# Designing a Binder for Cerato-platanin

Target, cerato-platanin: MQFKWSVLTALALSAGAFAQSSSQVSVSFDQTYDDADNSLDIVACSHVLEAGTGFTTFGSLSGAFPNIGGAGVVEEFDDPNCGTCWNLTFHTTSVQIFVIDHSAEGTFNIALEAMNTLTDGQAEFLGRVNATAVQIPVSDCNIEF
Binder, starting design: QRDESFFLMIYYEDLDTGQTKTIRIYVSPLNPYNNGTEEGAVERALEVLAKQGIRARVLRTERIQ

Predicted structure:
Amino acid sequence: MQFKWSVLTALALSAGAFAQSSSQVSVSFDQTYDDADNSLDIVACSHVLEAGTGFTTFGSLSGAFPNIGGAGVVEEFDDPNCGTCWNLTFHTTSVQIFVIDHSAEGTFNIALEAMNTLTDGQAEFLGRVNATAVQIPVSDCNIEF
Amino acid sequence: QRDESFFLMIYYEDLDTGQTKTIRIYVSPLNPYNNGTEEGAVERALEVLAKQGIRARVLRTERIQ
Repeated sequence: MQFKWSVLTALALSAGAFAQSSSQVSVSFDQTYDDADNSLDIVACSHVLEAGTGFTTFGSLSGAFPNIGGAGVVEEFDDPNCGTCWNLTFHTTSVQIFVIDHSAEGTFNIALEAMNTLTDGQAEFLGRVNATAVQIPVSDCNIEF
Repeated sequence: QRDESFFLMIYYEDLDTGQTKTIRIYVSPLNPYNNGTEEGAVERALEVLAKQGIRARVLRTERIQ
């Protein structure tokens, strides 16, 4: 019995990191987040996102933009939950959201383009949906932060 | 108090184009750019617009959320 050492190491490190509790959230859209030229100075996460990063505008969040928005977990300016990544699932469709702003408790308010990804092009018709939210690694939002 | 935080919608005229536009900014007592005041938020918004090359005149404001 000589190989169990390698298996234990691999299983312990990779699988457990992603077993997260999920929550139900209400998701709406705001086209403020679709404008690449908007300054990060206007959002609740402005200082923590800009400090030492080179980020300045929504479009400068390359890789994540336009899959950005506000989340209820951001309760104050420069909240610790700023710059976190979240998987939102509506029915069988998902979108990854990089959080840059505040939204009301239990909600996400995301770019129209991101909500169209989530709703298969139905964002403007639906206006608001309930989705399952799970925090995921920041790299899954395609951004180094 | 965190319930003293809000978004301010600022309606402005771009003085070079004559267009009316909006900018929305997060206002909070913890935000050093505006210190939780509408006056500070307007001042900061004008600075943001000026960095973008926009000369703006504020037309009105509206507190939301």

Every structure and every outcome here is computed, not measured: a model scores predicted interfaces, and real binding is unknown.

## 1. R24D

Problem: R24 sits on the binder's strand 2. What happens when this long, positive side chain gives way to a short, negative one?

Solution: The candidate is expected to be a much weaker binder, so the starting design remains the parent. In the parent, R24 forms salt bridges with the target's D30 and D101 and a hydrogen bond with its Y33. With D24, the model finds no pose it trusts, so the new contacts are unknown. A likely reason is charge: aspartate would be repelled by the two target aspartates that arginine attracts.

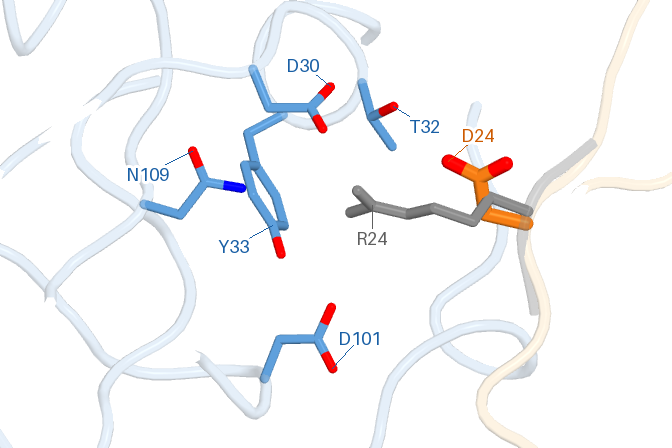
Close-up of R24D laid onto the earlier design's pose, with the old side chain gray, the new one orange and target residues D30, T32, Y33, D101 and N109 blue. Dashes in these pictures mark polar contacts in a single prediction; the text follows the consensus of the predictions, so the two can differ.

## 2. I25K

Problem: I25 is one position further along strand 2. Can a charged lysine replace this greasy side chain?

Solution: Predicted binding is sharply reduced, and the parent is kept. I25 rests against the target's I42, a contact between two hydrophobic side chains. The model cannot place the K25 candidate with confidence. Lysine's charge probably suits a hydrophobic neighbor poorly.

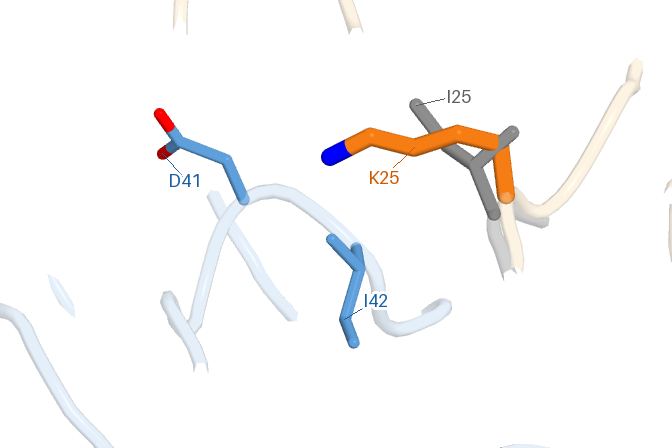
Close-up of I25K laid onto the earlier design's pose, with the target's D41 and I42.

## 3. R24E

Problem: Back at position 24, glutamate is negative like aspartate but has a longer side chain. Does the extra reach change the result?

Solution: The predicted effect is strongly negative, and the parent does not change. The arginine's salt bridges with the target's D30 and D101 are again at stake, along with the hydrogen bond to its Y33. No reliable pose emerges for E24. Since both acids fail in the model, the sign of the charge seems to matter more than the length.

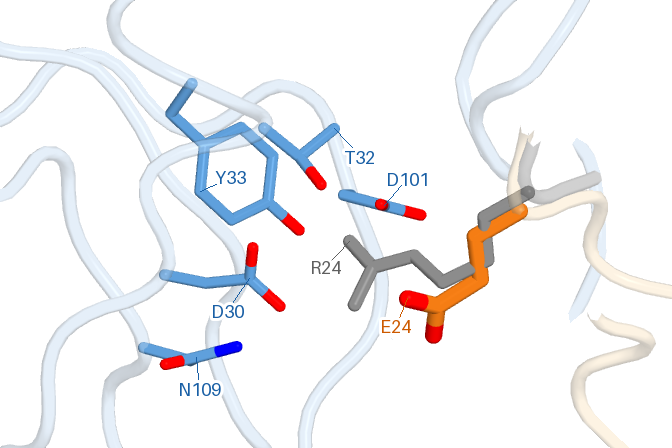
Close-up of R24E laid onto the earlier design's pose, with the target's D30, T32, Y33, D101 and N109.

## 4. Y26L

Problem: Y26 is also on strand 2. Is leucine, which is hydrophobic but not aromatic, an adequate replacement?

Solution: This replacement is expected to hurt badly, so the parent stands. Y26 pairs backbone to backbone with the target's I42, while its side chain covers the target's V43, A44, F77 and H102. The L26 interface is not predicted confidently. One plausible reason is the loss of the broad aromatic ring that touches several target residues at once.

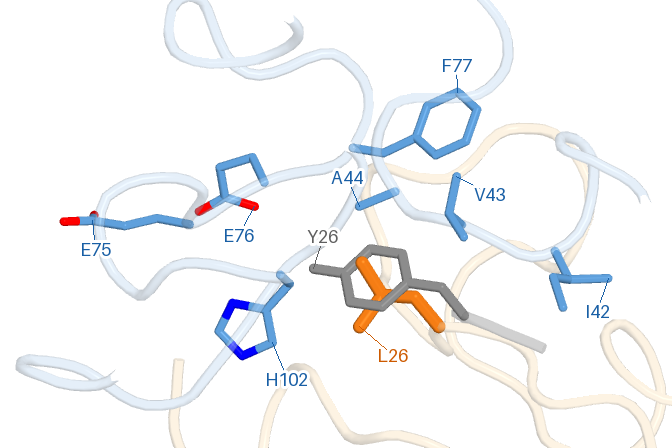
Close-up of Y26L, with the target's I42, V43, A44, E75, E76, F77 and H102.

## 5. N31Y

Problem: N31 lies in the loop after strand 2. Would a large aromatic side chain serve better than this small polar one?

Solution: The candidate is predicted to be a weaker binder, and the parent is retained. N31 sits against the target's F77, where a tyrosine might look attractive. The model settles on no dependable pose, however, so the contacts cannot explain the result. The added bulk may simply be hard to fit.

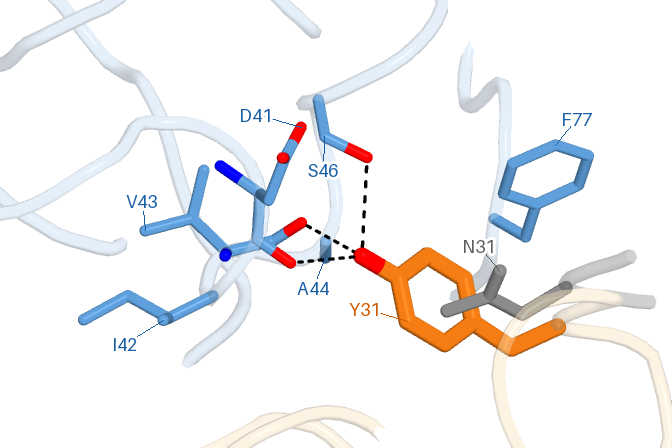
Close-up of N31Y, with the target's D41, I42, V43, A44, S46 and F77.

## 6. F7H

Problem: F7 is on the binder's strand 1. What does exchanging its phenyl ring for histidine's smaller, more polar ring do?

Solution: Predicted binding is greatly improved, and this candidate becomes the parent. F7 packs against the target's D101 and H102. H7 keeps both contacts and adds a hydrogen bond to D101, while the binder's Y26 now also touches the target's E76. Histidine probably suits this spot because it is aromatic and can also hydrogen-bond to an acid.

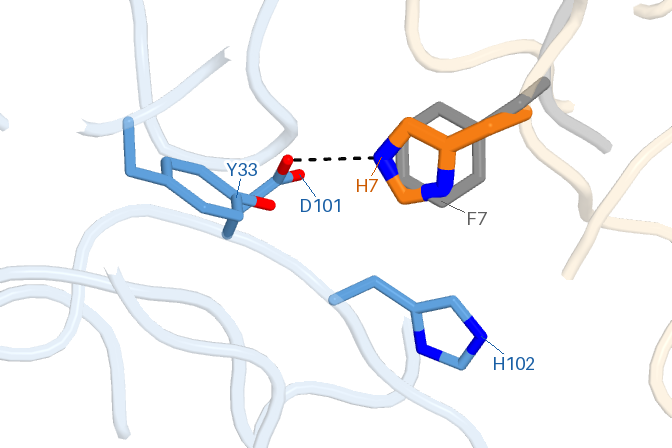
Close-up of F7H, with the target's Y33, D101 and H102.

## 7. I23L

Problem: I23 is on strand 2, and leucine has the same number of atoms in a different shape. Are the two interchangeable here?

Solution: The candidate is expected to be a far weaker binder, so the H7 parent stays. L23 still packs on the target's I42, just as I23 does. The losses are elsewhere: the binder's H7 no longer packs on the target's D101, and R24 gives up its salt bridge with D101 and its hydrogen bond to Y33. The change of side-chain shape may disturb these neighbors.

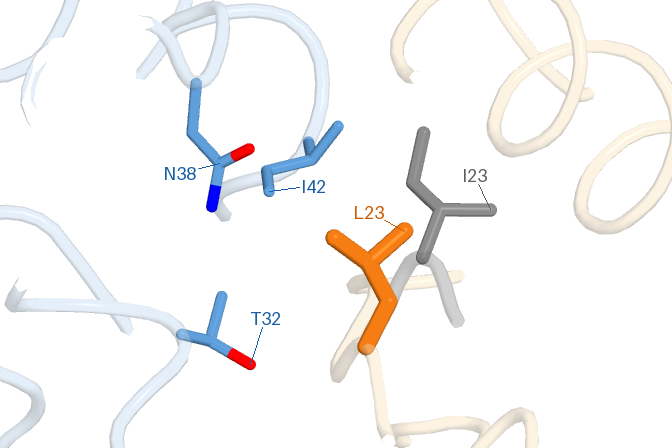
Close-up of I23L, with the target's T32, N38 and I42.

## 8. I23V

Problem: Valine keeps the branched shape of isoleucine at position 23 but is smaller. Is that enough?

Solution: Predicted binding is again much reduced, and the parent remains. I23 packs on the target's I42, whereas V23 yields no pose the model trusts. A shorter side chain offers less hydrophobic surface to I42, which may be part of the reason.

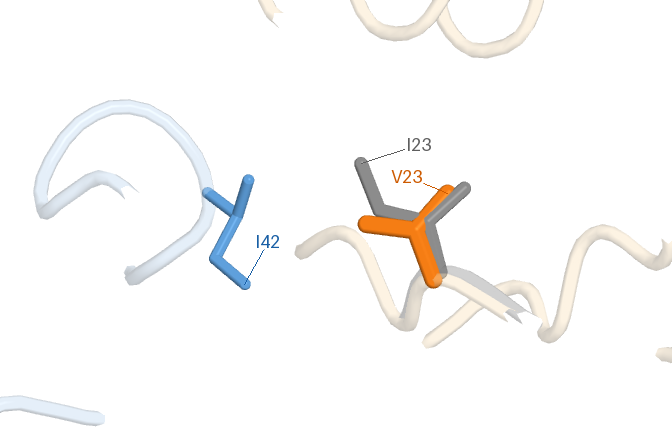
Close-up of I23V, with the target's I42.

## 9. D3K + I23F + I25T + Y26F

Problem: Four replacements arrive together, one in the loop before strand 1 and three on strand 2. How does the combination fare?

Solution: The combined effect is predicted to be strongly negative, and the parent is kept. K3 only grazes the target's E75, where D3 had no lasting contact. F23 still packs on the target's I42, and T25 trades packing on I42 for a hydrogen bond to its backbone. F26 keeps the backbone pairing with I42 but loses contact with V43. Elsewhere, the binder's S5 and S28 gain hydrogen bonds to E76 and its Y33 packs on D41, while R24 loses T32 and K51 loses a salt bridge with D41. The blame cannot be divided among the four.

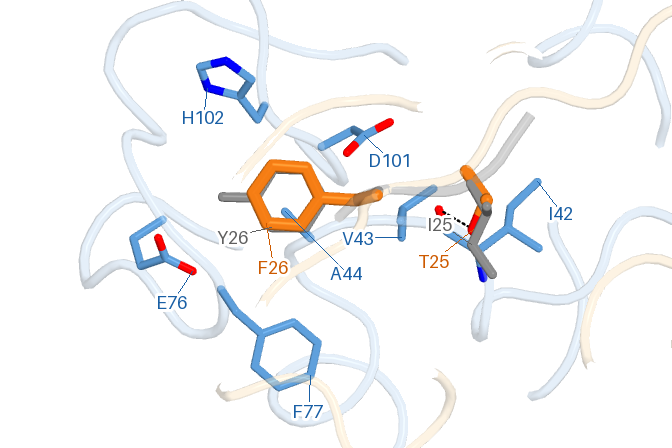
Close-up of Y26F and I25T, with the target's I42, V43, A44, E76, F77, D101 and H102.

## 10. H7K

Problem: The histidine at position 7 lies near an acid. Would a fully charged lysine do better?

Solution: It is expected to hurt severely, leaving the parent in place. H7 hydrogen-bonds to the target's D101 and packs on D101 and H102. K7 gives no confident pose, even though its charge is opposite to that of D101. Charge alone therefore seems insufficient, and the missing aromatic ring is a possible cause.

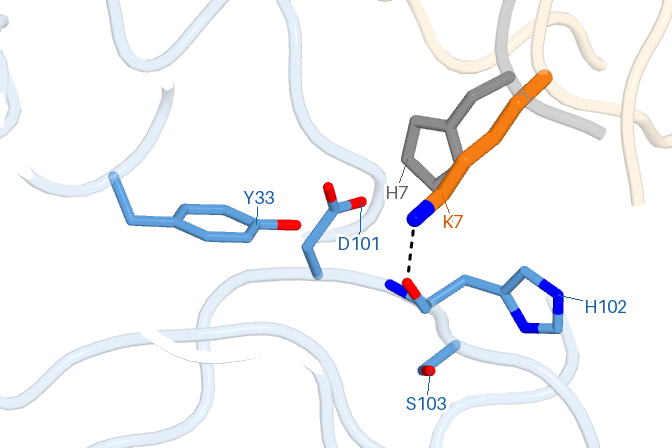
Close-up of H7K, with the target's Y33, D101, H102 and S103.

## 11. H7E

Problem: What if position 7 carries a negative side chain instead?

Solution: The candidate is a weaker binder by prediction, and the parent holds. E7 still packs on the target's H102, but its charge now lies close to the like charge of D101. The binder's R24 also loses its salt bridge with D101 and its hydrogen bond to Y33, though its backbone gains one to T32. L30 shifts from the target's E76 to F77, and the binder's Y33 gains a hydrogen bond to D41. Repulsion between E7 and D101 is a reasonable explanation.

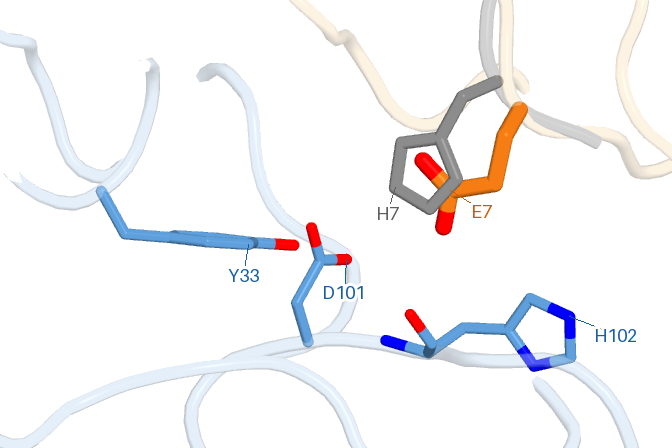
Close-up of H7E, with the target's Y33, D101 and H102.

## 12. R44H

Problem: R44 is on the binder's helix 1. Can histidine take the place of this long, positive side chain?

Solution: Predicted binding is improved, so the H44 candidate is the new parent. R44 packs on the target's D41 and forms a salt bridge with it; H44 instead hydrogen-bonds to D41's backbone. Elsewhere, the binder's S28 gains a hydrogen bond to E76, P32 packs on H47, and Y33 hydrogen-bonds to D41, while H7 no longer packs on D101. The gains around the loop may outweigh the lost salt bridge.

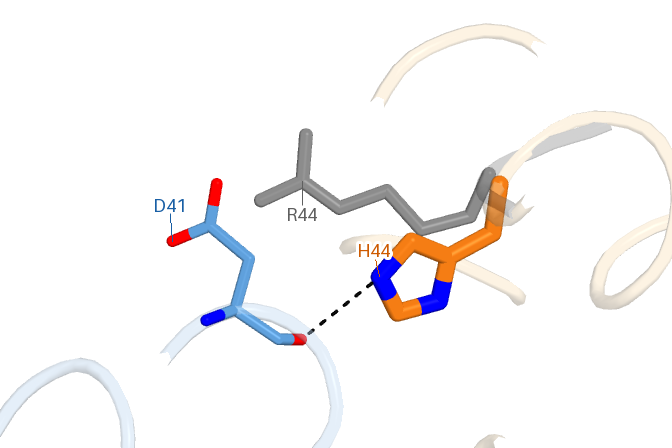
Close-up of R44H, with the target's D41.

## 13. S5P + M9R + Y26F + E38D

Problem: This set touches the loop before strand 1, both strands and helix 1. What is its joint effect?

Solution: The set is expected to help, and it is carried forward as the parent. R9 forms a salt bridge with the target's D30, where M9 had no steady contact. P5 lightly touches E75, E76 and H102, while S5 lightly met only H102. F26 keeps the backbone pairing with I42 and the packing on V43, A44, E76, F77 and H102, losing only the tyrosine's hydrogen bond to E76. Position 38 has no steady target contact before or after. R9's new attraction to an acid is a plausible contributor, but no single replacement can be credited.

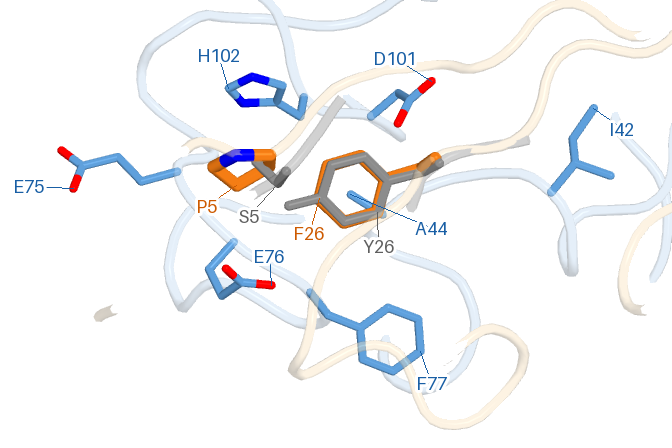
Close-up of Y26F and S5P, with the target's I42, A44, E75, E76, F77, D101 and H102.

## 14. Y33D

Problem: The binder's Y33 is in the loop after strand 2. Does it matter if a small acid replaces the large aromatic side chain?

Solution: Predicted binding is essentially unchanged, and the parent is not replaced. Y33 packs on the target's D41 and H47 and hydrogen-bonds to H47. D33 loses the packing but keeps that hydrogen bond, which may be why the model sees little difference.

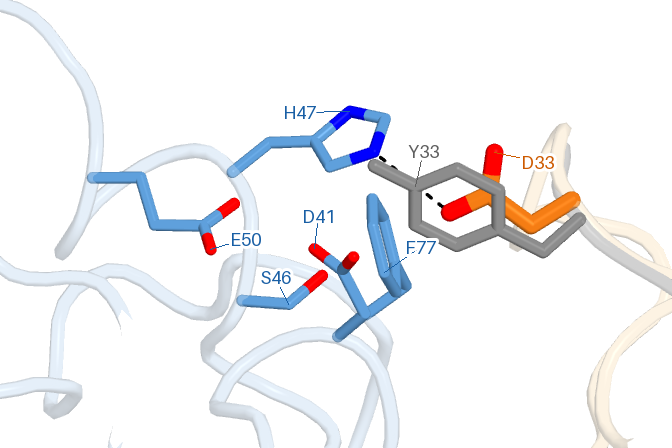
Close-up of Y33D, with the target's D41, S46, H47, E50 and F77.

## 15. R9K + P32F + V48E + Q52E

Problem: One replacement is on strand 1, one in the loop and two on helix 1. Do they work together?

Solution: The candidate is expected to be a far weaker binder, so the parent stays. K9 loses the salt bridge with the target's D30, while F32 still packs on F77. E48 keeps V48's contact with I42 and gains a hydrogen bond to S39, but sits near the like-charged D41. E52 swaps a hydrogen bond to D37's backbone for faint touches. The binder's P5 now packs on E76, yet R24 loses its hydrogen bond to Y33, and the binder's Y33 loses H47. Added negative charge near acids may contribute, though the four effects cannot be separated.

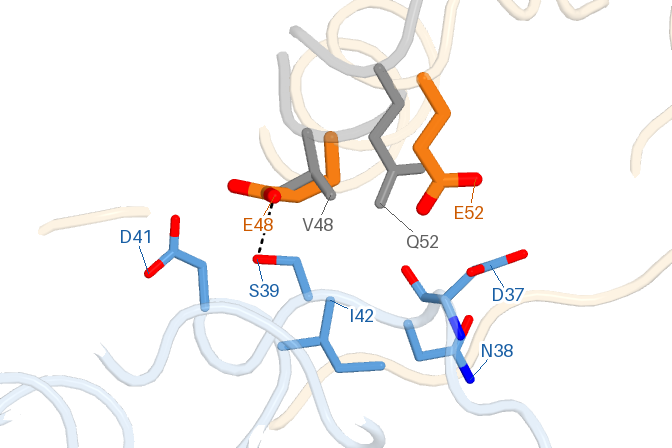
Close-up of V48E and Q52E, with the target's D37, N38, S39, D41 and I42.

## 16. F26I

Problem: Position 26 now holds phenylalanine. Will a branched, non-aromatic side chain do the same job?

Solution: The predicted effect is negative, and the parent is unchanged. I26 keeps the backbone pairing with the target's I42 and the packing on V43, A44, F77 and H102, but loses E76. P5 packs more firmly on E75, E76 and H102, while the binder's Y33 and H44 lose their contacts with D41. The flat aromatic ring again appears to be the better fit.

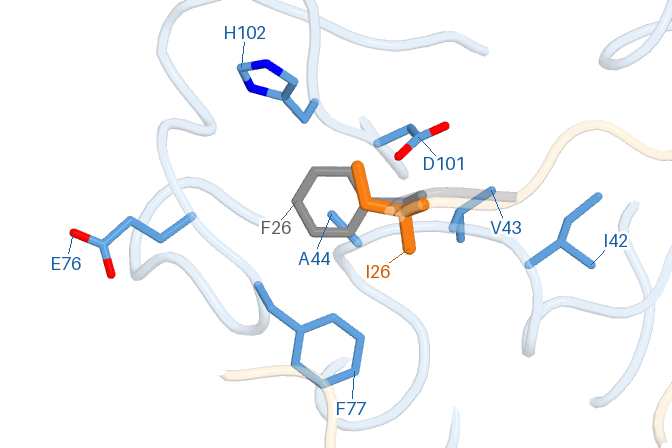
Close-up of F26I, with the target's I42, V43, A44, E76, F77, D101 and H102.

## 17. R24F + I25V + L30Y + P32M

Problem: Two strand 2 positions and two loop positions change at once. Can the interface absorb that?

Solution: Predicted binding is much reduced, and the parent stands. In it, R24 packs on the target's D30 and T32, forms salt bridges with D30 and D101, and hydrogen-bonds to Y33. I25 packs on I42, L30 on E76 and P32 on F77. The model offers no trustworthy pose for the candidate. F24 cannot form those salt bridges, a likely factor, but the four replacements are not tested apart.

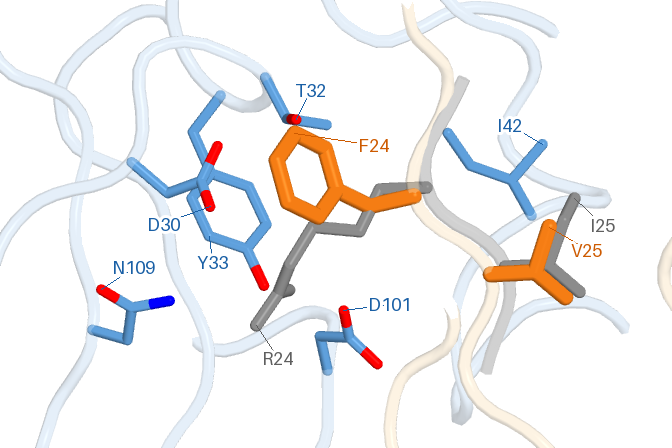
Close-up of R24F and I25V laid onto the earlier design's pose, with the target's D30, T32, Y33, I42, D101 and N109.

## The overall best

The best design is the candidate from section 13, which combines F7H, R44H, S5P, M9R, Y26F and E38D. It is predicted to bind far more strongly than the starting design.

Binder, best design: QRDEPFHLRIYYEDLDTGQTKTIRIFVSPLNPYNNGTDEGAVEHALEVLAKQGIRARVLRTERIQ

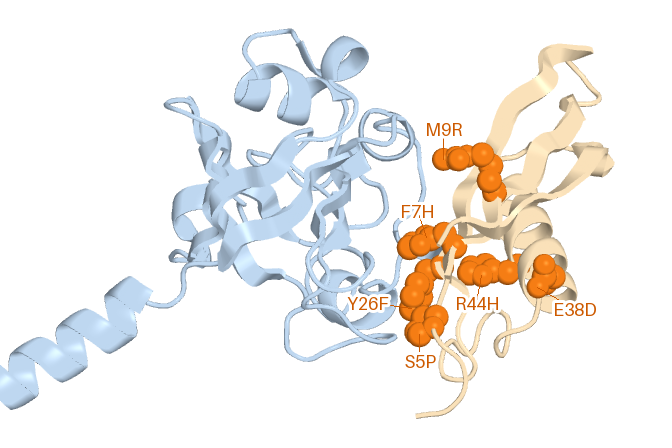
The whole final complex, with the target pale blue, the binder pale orange and the side chains that differ from the start shown as orange spheres.

## What this target wants from a binder

The predictions favor a positive arginine at position 24, facing the target's D30 and D101. Both acids fail there, and phenylalanine fails as part of a set. An arginine at position 9 may add a second link to D30, but it was tested only in combinations.

Positions 23 and 25 meet the target's I42 and favor isoleucine. At 23, even leucine and valine are predicted to be much worse. At 25, lysine is clearly disfavored, while threonine and valine appear only in losing sets.

Position 26 favors an aromatic ring over leucine or isoleucine. Phenylalanine appears in both a winning and a losing set, so the tyrosine's hydroxyl seems dispensable, not proven so. Position 7 favors histidine, which pairs a ring with a hydrogen bond to D101; phenylalanine, lysine and glutamate all score lower.

In the loop, asparagine at 31 is preferred to tyrosine, while position 33 tolerates either tyrosine or aspartate. On helix 1, histidine at 44 is favored over arginine. V48 and Q52 are best left alone for now, since their acidic replacements were tried only within a losing set.

Above all, the predictions advise against negative charge beside the target's D30 and D101, and against trimming or reshaping the hydrophobic contact with I42.